Biochemist: The target is a GSKIP domain-containing protein from Unionidae: MDDEDNYSLKIEANEIVKEVSYSVNEVKVSEKLPKTKELVYLNICTKENVKLCVELSLQGYRVVSRNYDIIEEKMSESRFFETIYALLDTLSPGYRNTFSEALMMKLQGLQQQRAQKGEEST

The starting nanobody, numbered sequentially, is: QVQLVESGGGLVQAGGSLRLSCAASGYTDGLAFMGWYRQAPGKERELVAGIIIIFGSLYYADSVKGRFTISRDNAKNTVYLQMNSLKPEDTAVYYCAAILYSNMDKAYWGQGTQVTVSS

Predicted complex (target, then binder):
Amino acid sequence: MDDEDNYSLKIEANEIVKEVSYSVNEVKVSEKLPKTKELVYLNICTKENVKLCVELSLQGYRVVSRNYDIIEEKMSESRFFETIYALLDTLSPGYRNTFSEALMMKLQGLQQQRAQKGEEST
Amino acid sequence: QVQLVESGGGLVQAGGSLRLSCAASGYTDGLAFMGWYRQAPGKERELVAGIIIIFGSLYYADSVKGRFTISRDNAKNTVYLQMNSLKPEDTAVYYCAAILYSNMDKAYWGQGTQVTVSS
């Protein structure tokens, strides 16, 4: 096997951290729970200050606890979501609005506006 | 790698209508945004309208609300801008733009399509 065969959910998890960081208070890959090519855990604190530990596997995304770095047996029956975005949209009422606001700030930065520096620039 | 192809620009009299299209190709997984910017000569580039794809949330600049409508054909990854009641101040090059969830710091742009509104 070479490095191309080592694509893994580890890489996907790192990309997810970047993708949703605009819309949560904190997101990190867990360093205390198992981290393999096929199983990774994410610690997320929502804008509502709700802590979640989220399992990422080939079945998708599910909440495994309401604490960082913990797997709670009672949560093993949580539904799987196909994307982290669907999970957060369902579980964090403010996620949609804060994500949209963060995206709008990015989109506004792509405008060539002089108002931020006045009209004195050449 | 995303490619955006605009169409539908042209010359139209004030009060008329045009419909712009933007087809995304080369990558469709994880689109966060598709929408339209415009820029007239000597003016700042302006975000005109857009869709937050997964949520269907819509944005319109105040100058076009009630006159422009953005919509999406999910099957074709194509976004439309219906422009009604056009005014000379709508004259600009219109650019389609897209942003992926995987890297919100990178915007993809089309080549632009000219819209000219005459009296």
């Amino acid at each position: 096997m070479d490095d191309e065969d080592n694509y893994s959910l580890k890489i996907e998890a790192n990309e997810i951290v970047k993708e949703v960081s605009y819309s949560v208070n904190e997101v990190k890959v867990s360093e205390k729970l198992p981290k393999t090519k096929e199983l990774v855990y994410l610690n997320i604190c929502t804008k509502e200050n709700v802590k979640l530990c989220v399992e990422l596997s080939l079945q998708g995304y599910r909440v495994v606890s309401r604490n960082y770095d913990i797997i709670e047996e009672k949560m093993s029956e949580s539904r799987f979501f196909e994307t982290i975005y669907a999970l957060l949209d369902t579980l964090s009422p403010g996620y949609r609005n804060t994500f949209s606001e963060a995206l709008m700030m990015k989109l506004q930065g792509l405008q060539q506006q002089r108002a931020q520096k006045g009209e004195e620039s050449t | 790698q995303v490619q955006l192809v605009e169409s539908g620009g042209g010359l139209v009299q004030a009060g008329g209508s045009l419909r712009l299209s933007c087809a995304a190709s080369g990558y469709t997984d994880g689109l966060a945004f598709m929408g339209w910017y415009r820029q007239a000569p000597g003016k700042e580039r302006e975000l005109v309208a857009g869709i937050i794809i997964i949520f269907g949330s819509l944005y319109y600049a105040d100058s076009v609300k009630g006159r422009f409508t953005i919509s999406r054909d999910n099957a074709k990854n194509t976004v439309y801008l219906q422009m009604n009641s056009l005014k000379p101040e709508d004259t600009a090059v219109y650019y389609c733009a897209a942003i992926l969830y995987s890297n919100m710091d990178k915007a993809y742009w089309g080549q632009g399509t000219q819209v000219t509104v005459s009296s």

Structural biologist: Every structure and outcome here is computed, with no binding measured.

Biochemist: The first design makes Tyr101Gln and Asp105Gly in the binder's CDR3. Tyr101 touches target Tyr85 and Phe99, and Asp105 has a backbone hydrogen bond with target Lys106. What happens?

Structural biologist: It comes out behind the start in the prediction, with no reliable placement. Lost aromatic contact or a floppier loop could be responsible.

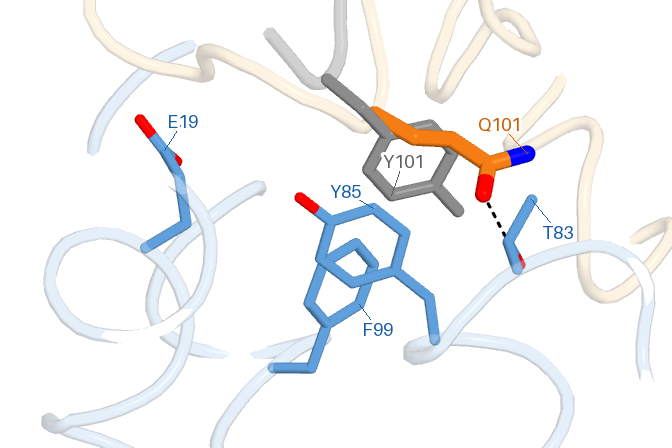
Tyr101Gln near target Glu19, Tyr85 and Phe99, with the old side chain gray, the new orange and target residues blue. In every panel, a dashed line is a polar contact in that particular model; a bond that most other predictions lack is treated as absent in the text.

Biochemist: What about Tyr101Val with Tyr59Leu? In CDR2, Tyr59 rests against the target's Met104.

Structural biologist: This also falls behind, and its position is uncertain. Both replacements are shorter and may not reach their partners.

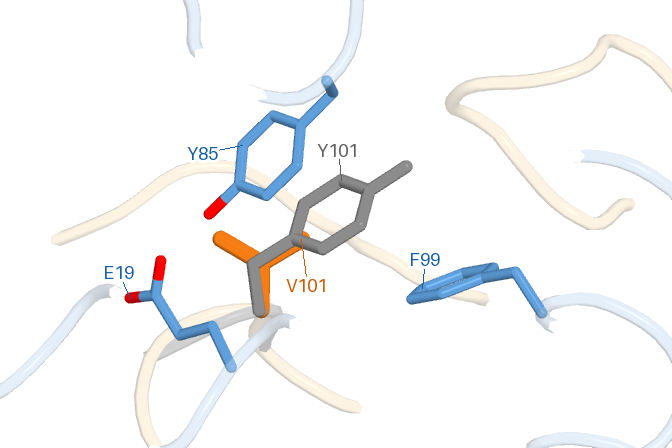
Tyr101Val laid onto the earlier pose, near target Glu19, Tyr85 and Phe99.

Biochemist: And Tyr59Arg with Ile52Leu? Ile52, also in CDR2, meets target Ser100 and Leu103.

Structural biologist: Far behind in the prediction, without a dependable pose. Arginine's charge may suit the target's methionine poorly, or leucine's branching may fit badly.

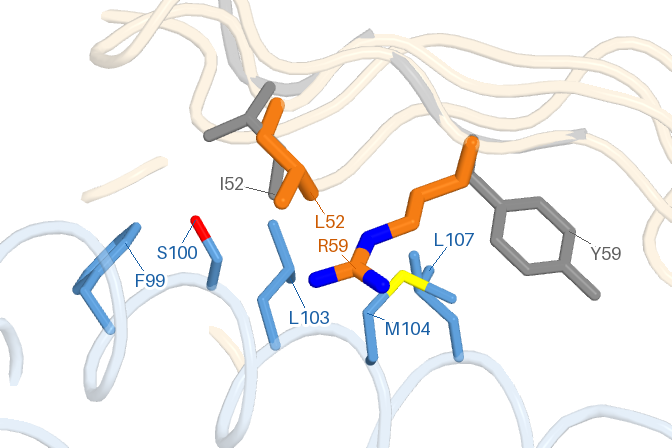
Ile52Leu and Tyr59Arg laid onto the earlier pose, near target Ser100, Leu103 and Met104.

Biochemist: Next, Tyr101Leu with Phe33Tyr. Phe33, in CDR1, touches target Leu103 and Leu107.

Structural biologist: It comes out about level, so the start remains the running best. Tyr33 keeps both leucines, while Leu101 retains the target's Tyr85 and Phe99 and adds Glu19. Position 101 apparently needs no ring.

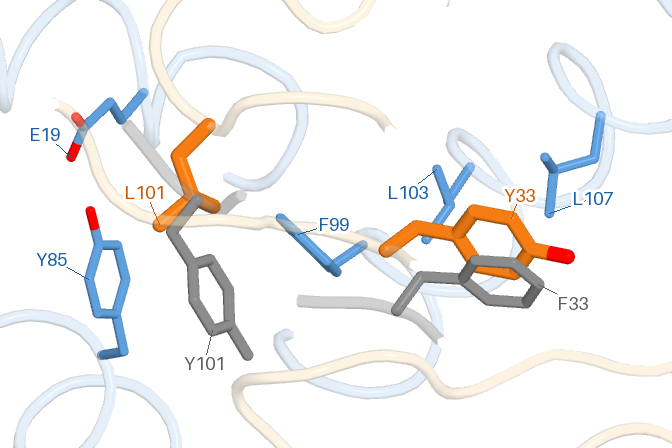
Tyr101Leu and Phe33Tyr with target Glu19, Tyr85, Phe99, Leu103 and Leu107.

Biochemist: How about Tyr59Trp and Met104His? The binder's own Met104, in CDR3, lies against target Tyr22, Phe99 and Leu103.

Structural biologist: The prediction puts it behind and cannot place it confidently. Histidine may be too polar for that hydrophobic patch, though tryptophan's bulk at 59 could also matter.

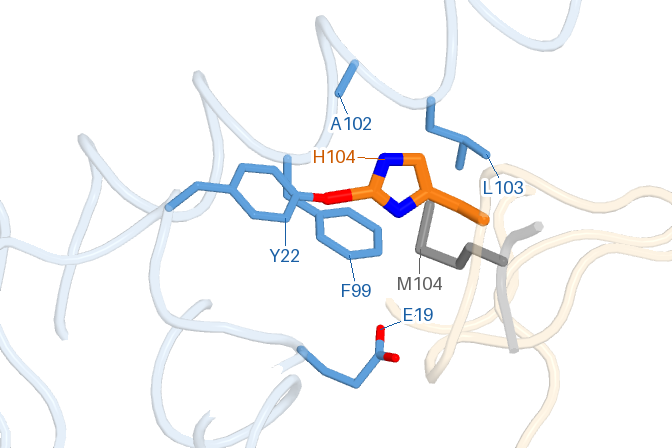
Met104His near target Tyr22, Phe99 and Leu103.

Biochemist: Suppose that methionine changes by Met104Trp, alongside Tyr101Lys, replacing the ring beside target Tyr85 and Phe99?

Structural biologist: That comes out far ahead, and both substitutions enter the running best. Trp104 keeps methionine's partners, adds target Ala102 and Lys106, and makes a backbone hydrogen bond with Tyr22. Lys101 touches target Glu19 and Tyr85. Binder Asp105 trades its hydrogen bond for a salt bridge with Lys106, while framework Arg45 loses its bond to target Leu110's backbone. The broad indole probably fills the patch better, and lysine suits an acidic neighbor, but their shares are inseparable.

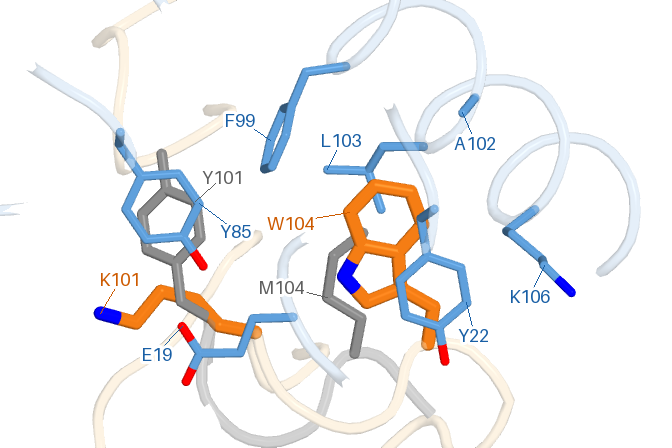
Met104Trp and Tyr101Lys with target Glu19, Tyr22, Tyr85, Phe99, Ala102, Leu103 and Lys106.

Biochemist: From there, what does Trp104Met do with Ile52Tyr? Ile52 now touches target Phe99, Ser100 and Leu103.

Structural biologist: It drops far behind, with no trustworthy pose. Methionine presumably covers less than the indole, and tyrosine may crowd the target helix.

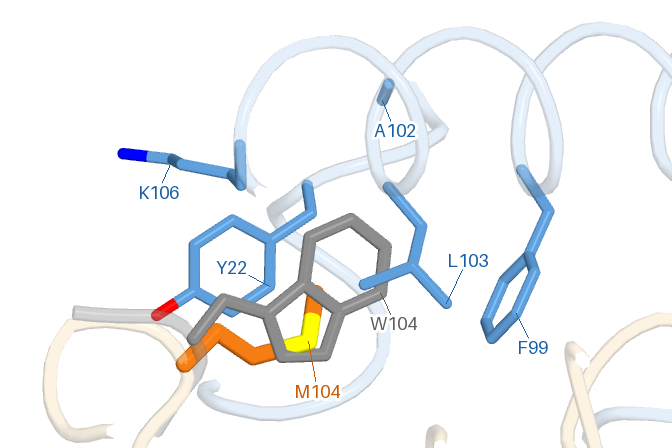
Trp104Met laid onto the earlier pose, near target Tyr22, Phe99, Ala102, Leu103 and Lys106.

Biochemist: Now Phe55Asp and Ala107Leu. Phe55, in CDR2, sits among target Asp89, Tyr95, Arg96 and Phe99; Ala107, in CDR3, touches target Leu110.

Structural biologist: The pair lands far behind, its placement unresolved. Aspartate removes a ring and brings negative charge near Asp89, plausibly unfavorable, while leucine may lack room.

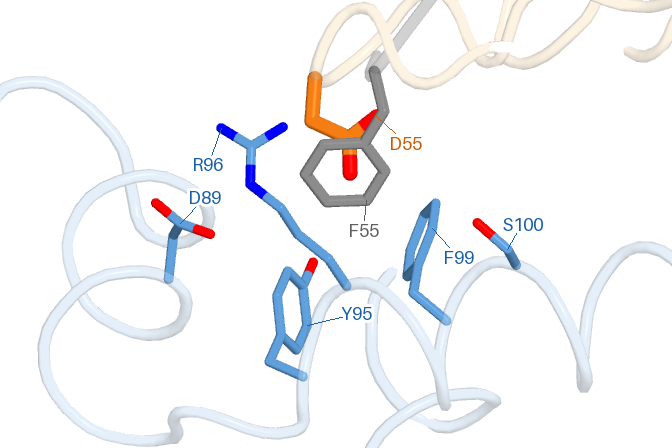
Phe55Asp near target Asp89, Tyr95, Arg96 and Phe99.

Biochemist: And Trp104Val with Ile54Trp? Ile54, in CDR2, contacts target Tyr85 and Phe99.

Structural biologist: Again far behind, and no pose is convincing. Valine probably leaves tryptophan's patch underfilled, while the new indole may overfill its own site.

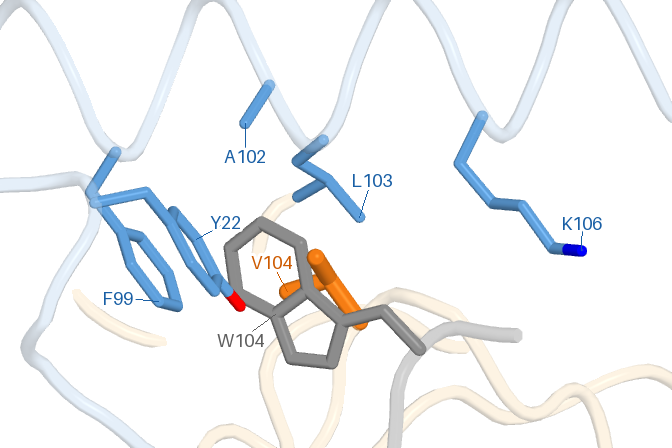
Trp104Val near target Tyr22, Phe99, Ala102, Leu103 and Lys106.

Biochemist: What of Ser102Thr and Asn103Asp in CDR3? Ser102 only grazes target Glu15, Lys18, Glu19 and Tyr22, and Asn103 brushes Tyr22.

Structural biologist: This comes out ahead in the prediction, and both substitutions join the running best. Thr102 settles against Lys18 and Glu19, while Asp103 still just brushes Tyr22. Binder Arg45 regains its hydrogen bond, and Lys101 leaves target Tyr85. Threonine's extra methyl may improve the fit, though aspartate could contribute.

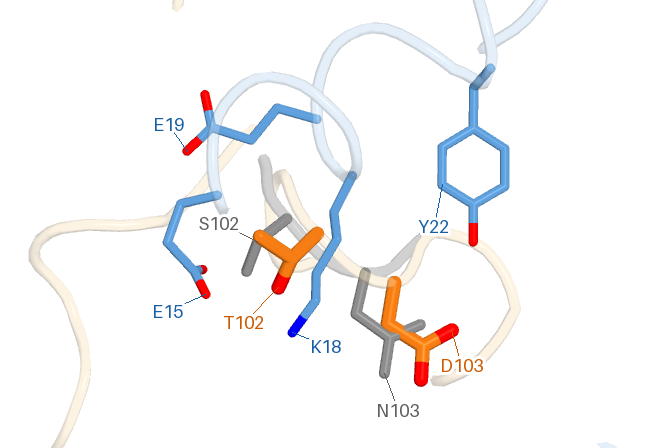
Ser102Thr and Asn103Asp with target Glu15, Lys18, Glu19 and Tyr22.

Biochemist: Then Thr102Ala, at that Lys18 and Glu19 contact, with Tyr59His, beside the target's Met104?

Structural biologist: It comes out behind. His59 keeps the methionine contact, but Ala102 only skims the target, suggesting that threonine's extra bulk helps.

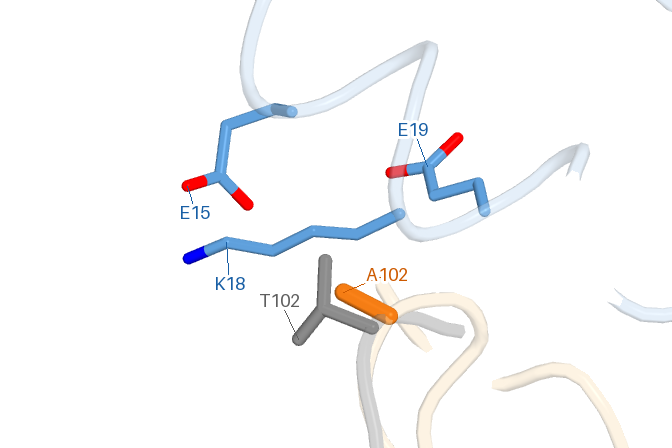
Thr102Ala near target Glu15, Lys18 and Glu19.

Biochemist: How do Ile54Leu and Asp105Pro fare? Ile54 touches target Tyr85 and Phe99, and Asp105 pairs with target Lys106.

Structural biologist: They leave the design far behind, without a reliable pose. Proline cannot form the salt bridge and may distort the loop; leucine's part is unknown.

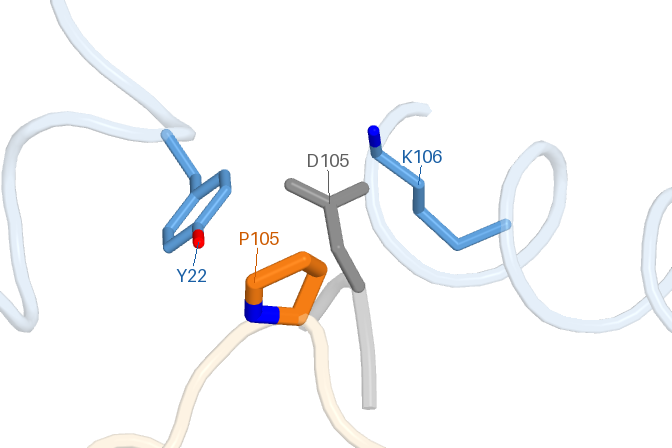
Asp105Pro laid onto the earlier pose, near target Tyr22 and Lys106.

Biochemist: Consider Trp104Phe with Tyr108Phe. Trp104 spans target Tyr22, Phe99, Ala102, Leu103 and Lys106, whereas Tyr108, in CDR3, has no lasting target contact.

Structural biologist: The prediction puts this far behind. Phe104 keeps the same partners and hydrogen bond, and Phe108 stays uninvolved. Binder Phe55 loses target Asp89, while Phe33 picks up Leu103. The contacts hardly explain the drop, though a smaller ring may fill the site less fully.

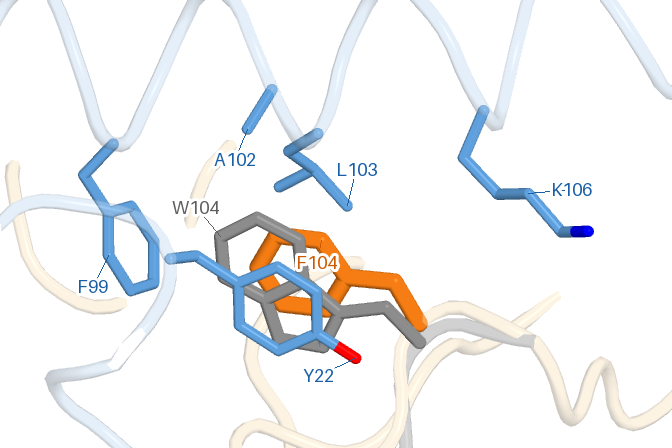
Trp104Phe with target Tyr22, Phe99, Ala102, Leu103 and Lys106.

Biochemist: What about Trp104Ile with Ile52Asn? Ile52 currently meets target Phe99, Ser100, Leu103 and Met104.

Structural biologist: Far behind is where it ends up. Ile104 loses target Phe99, Leu103 and the hydrogen bond with Tyr22. Asn52 hydrogen-bonds to Ser100 but keeps only Leu103 otherwise. Reduced hydrophobic coverage is a likely cause.

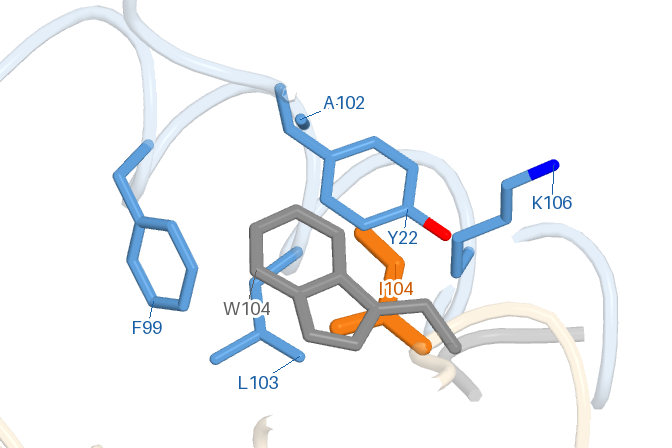
Trp104Ile with target Tyr22, Phe99, Ala102, Leu103 and Lys106.

Biochemist: And Trp104Arg with Phe33Ile, where Phe33 now touches only target Leu107?

Structural biologist: It trails far behind, with its position uncertain. Arginine would put positive charge in a largely hydrophobic site beside target Lys106, and isoleucine may fall short of Leu107.

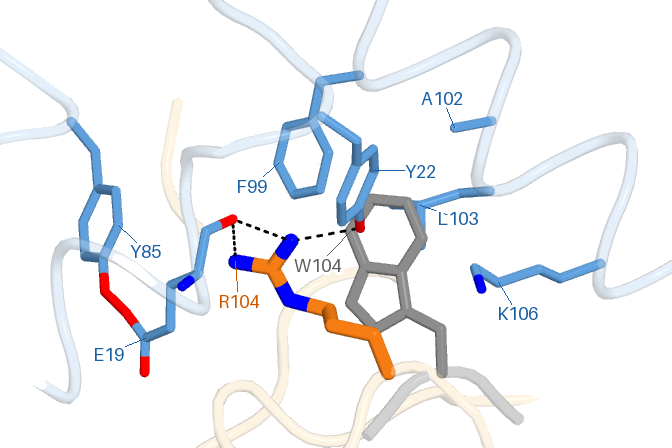
Trp104Arg near target Tyr22, Phe99, Leu103 and Lys106.

Biochemist: Next come Phe55Tyr and Tyr108Asp. Phe55 touches target Tyr85, Asp89, Tyr95, Arg96 and Phe99; Tyr108 has no stable partner on the target.

Structural biologist: This comes out far behind. Tyr55 hydrogen-bonds to Asp89 but loses Tyr85 and Tyr95, so its hydroxyl may displace the ring. Asp108 makes no steady contact, yet could disturb the binder's own loop.

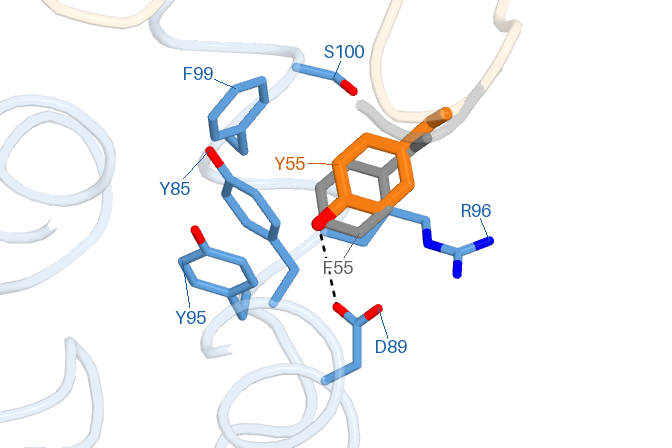
Phe55Tyr with target Tyr85, Asp89, Tyr95, Arg96 and Phe99.

Biochemist: What happens with Ile52Ala and Tyr59His? Ile52 lies along target Phe99, Ser100, Leu103 and Met104, and Tyr59 shares that methionine.

Structural biologist: The prediction is about level, so neither is kept. Ala52 merely grazes Leu103, His59 retains the methionine, and binder Lys101 gains a salt bridge with target Glu19. Position 52 seems to tolerate trimming, and histidine's acceptability here points to Thr102Ala for the earlier setback.

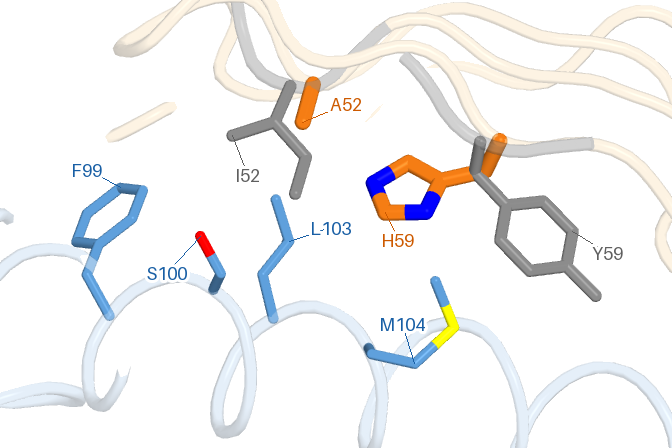
Ile52Ala and Tyr59His with target Phe99, Ser100, Leu103 and Met104.

Biochemist: Which design is best overall?

Structural biologist: The one carrying Tyr101Lys, Ser102Thr, Asn103Asp and Met104Trp, far ahead of the start with a confidently predicted interface: QVQLVESGGGLVQAGGSLRLSCAASGYTDGLAFMGWYRQAPGKERELVAGIIIIFGSLYYADSVKGRFTISRDNAKNTVYLQMNSLKPEDTAVYYCAAILKTDWDKAYWGQGTQVTVSS

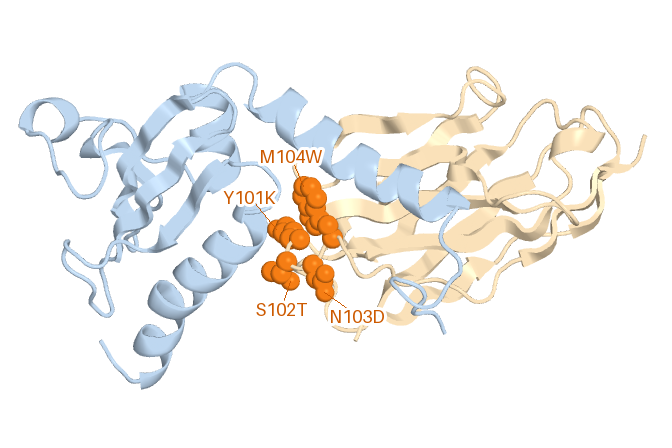
The final complex, target pale blue and binder pale orange, with side chains that differ from the start as orange spheres.

Biochemist: So what does this target want from a binder?

Structural biologist: The predictions favor broad hydrophobic coverage of the helix bearing its Phe99, Leu103, Leu107 and Leu110. In the binder, that means tryptophan at 104, reaching across to target Tyr22, phenylalanine at 55, isoleucine at 54, and rings at 33 and 59. Framework Tyr37, Arg45, Leu47 and Trp109 hold the target's Leu107 to Gln111 stretch, though none was varied.

At the polar edge, they favor binder Lys101 beside target Glu19, Thr102 against Lys18 and Glu19, and Asp105 paired with Lys106.

They disfavor smaller or charged residues at binder position 104, polar groups at 55, glycine or proline at 105, and extra bulk at 52 or 54. Since substitutions came in pairs, each preference remains an inference.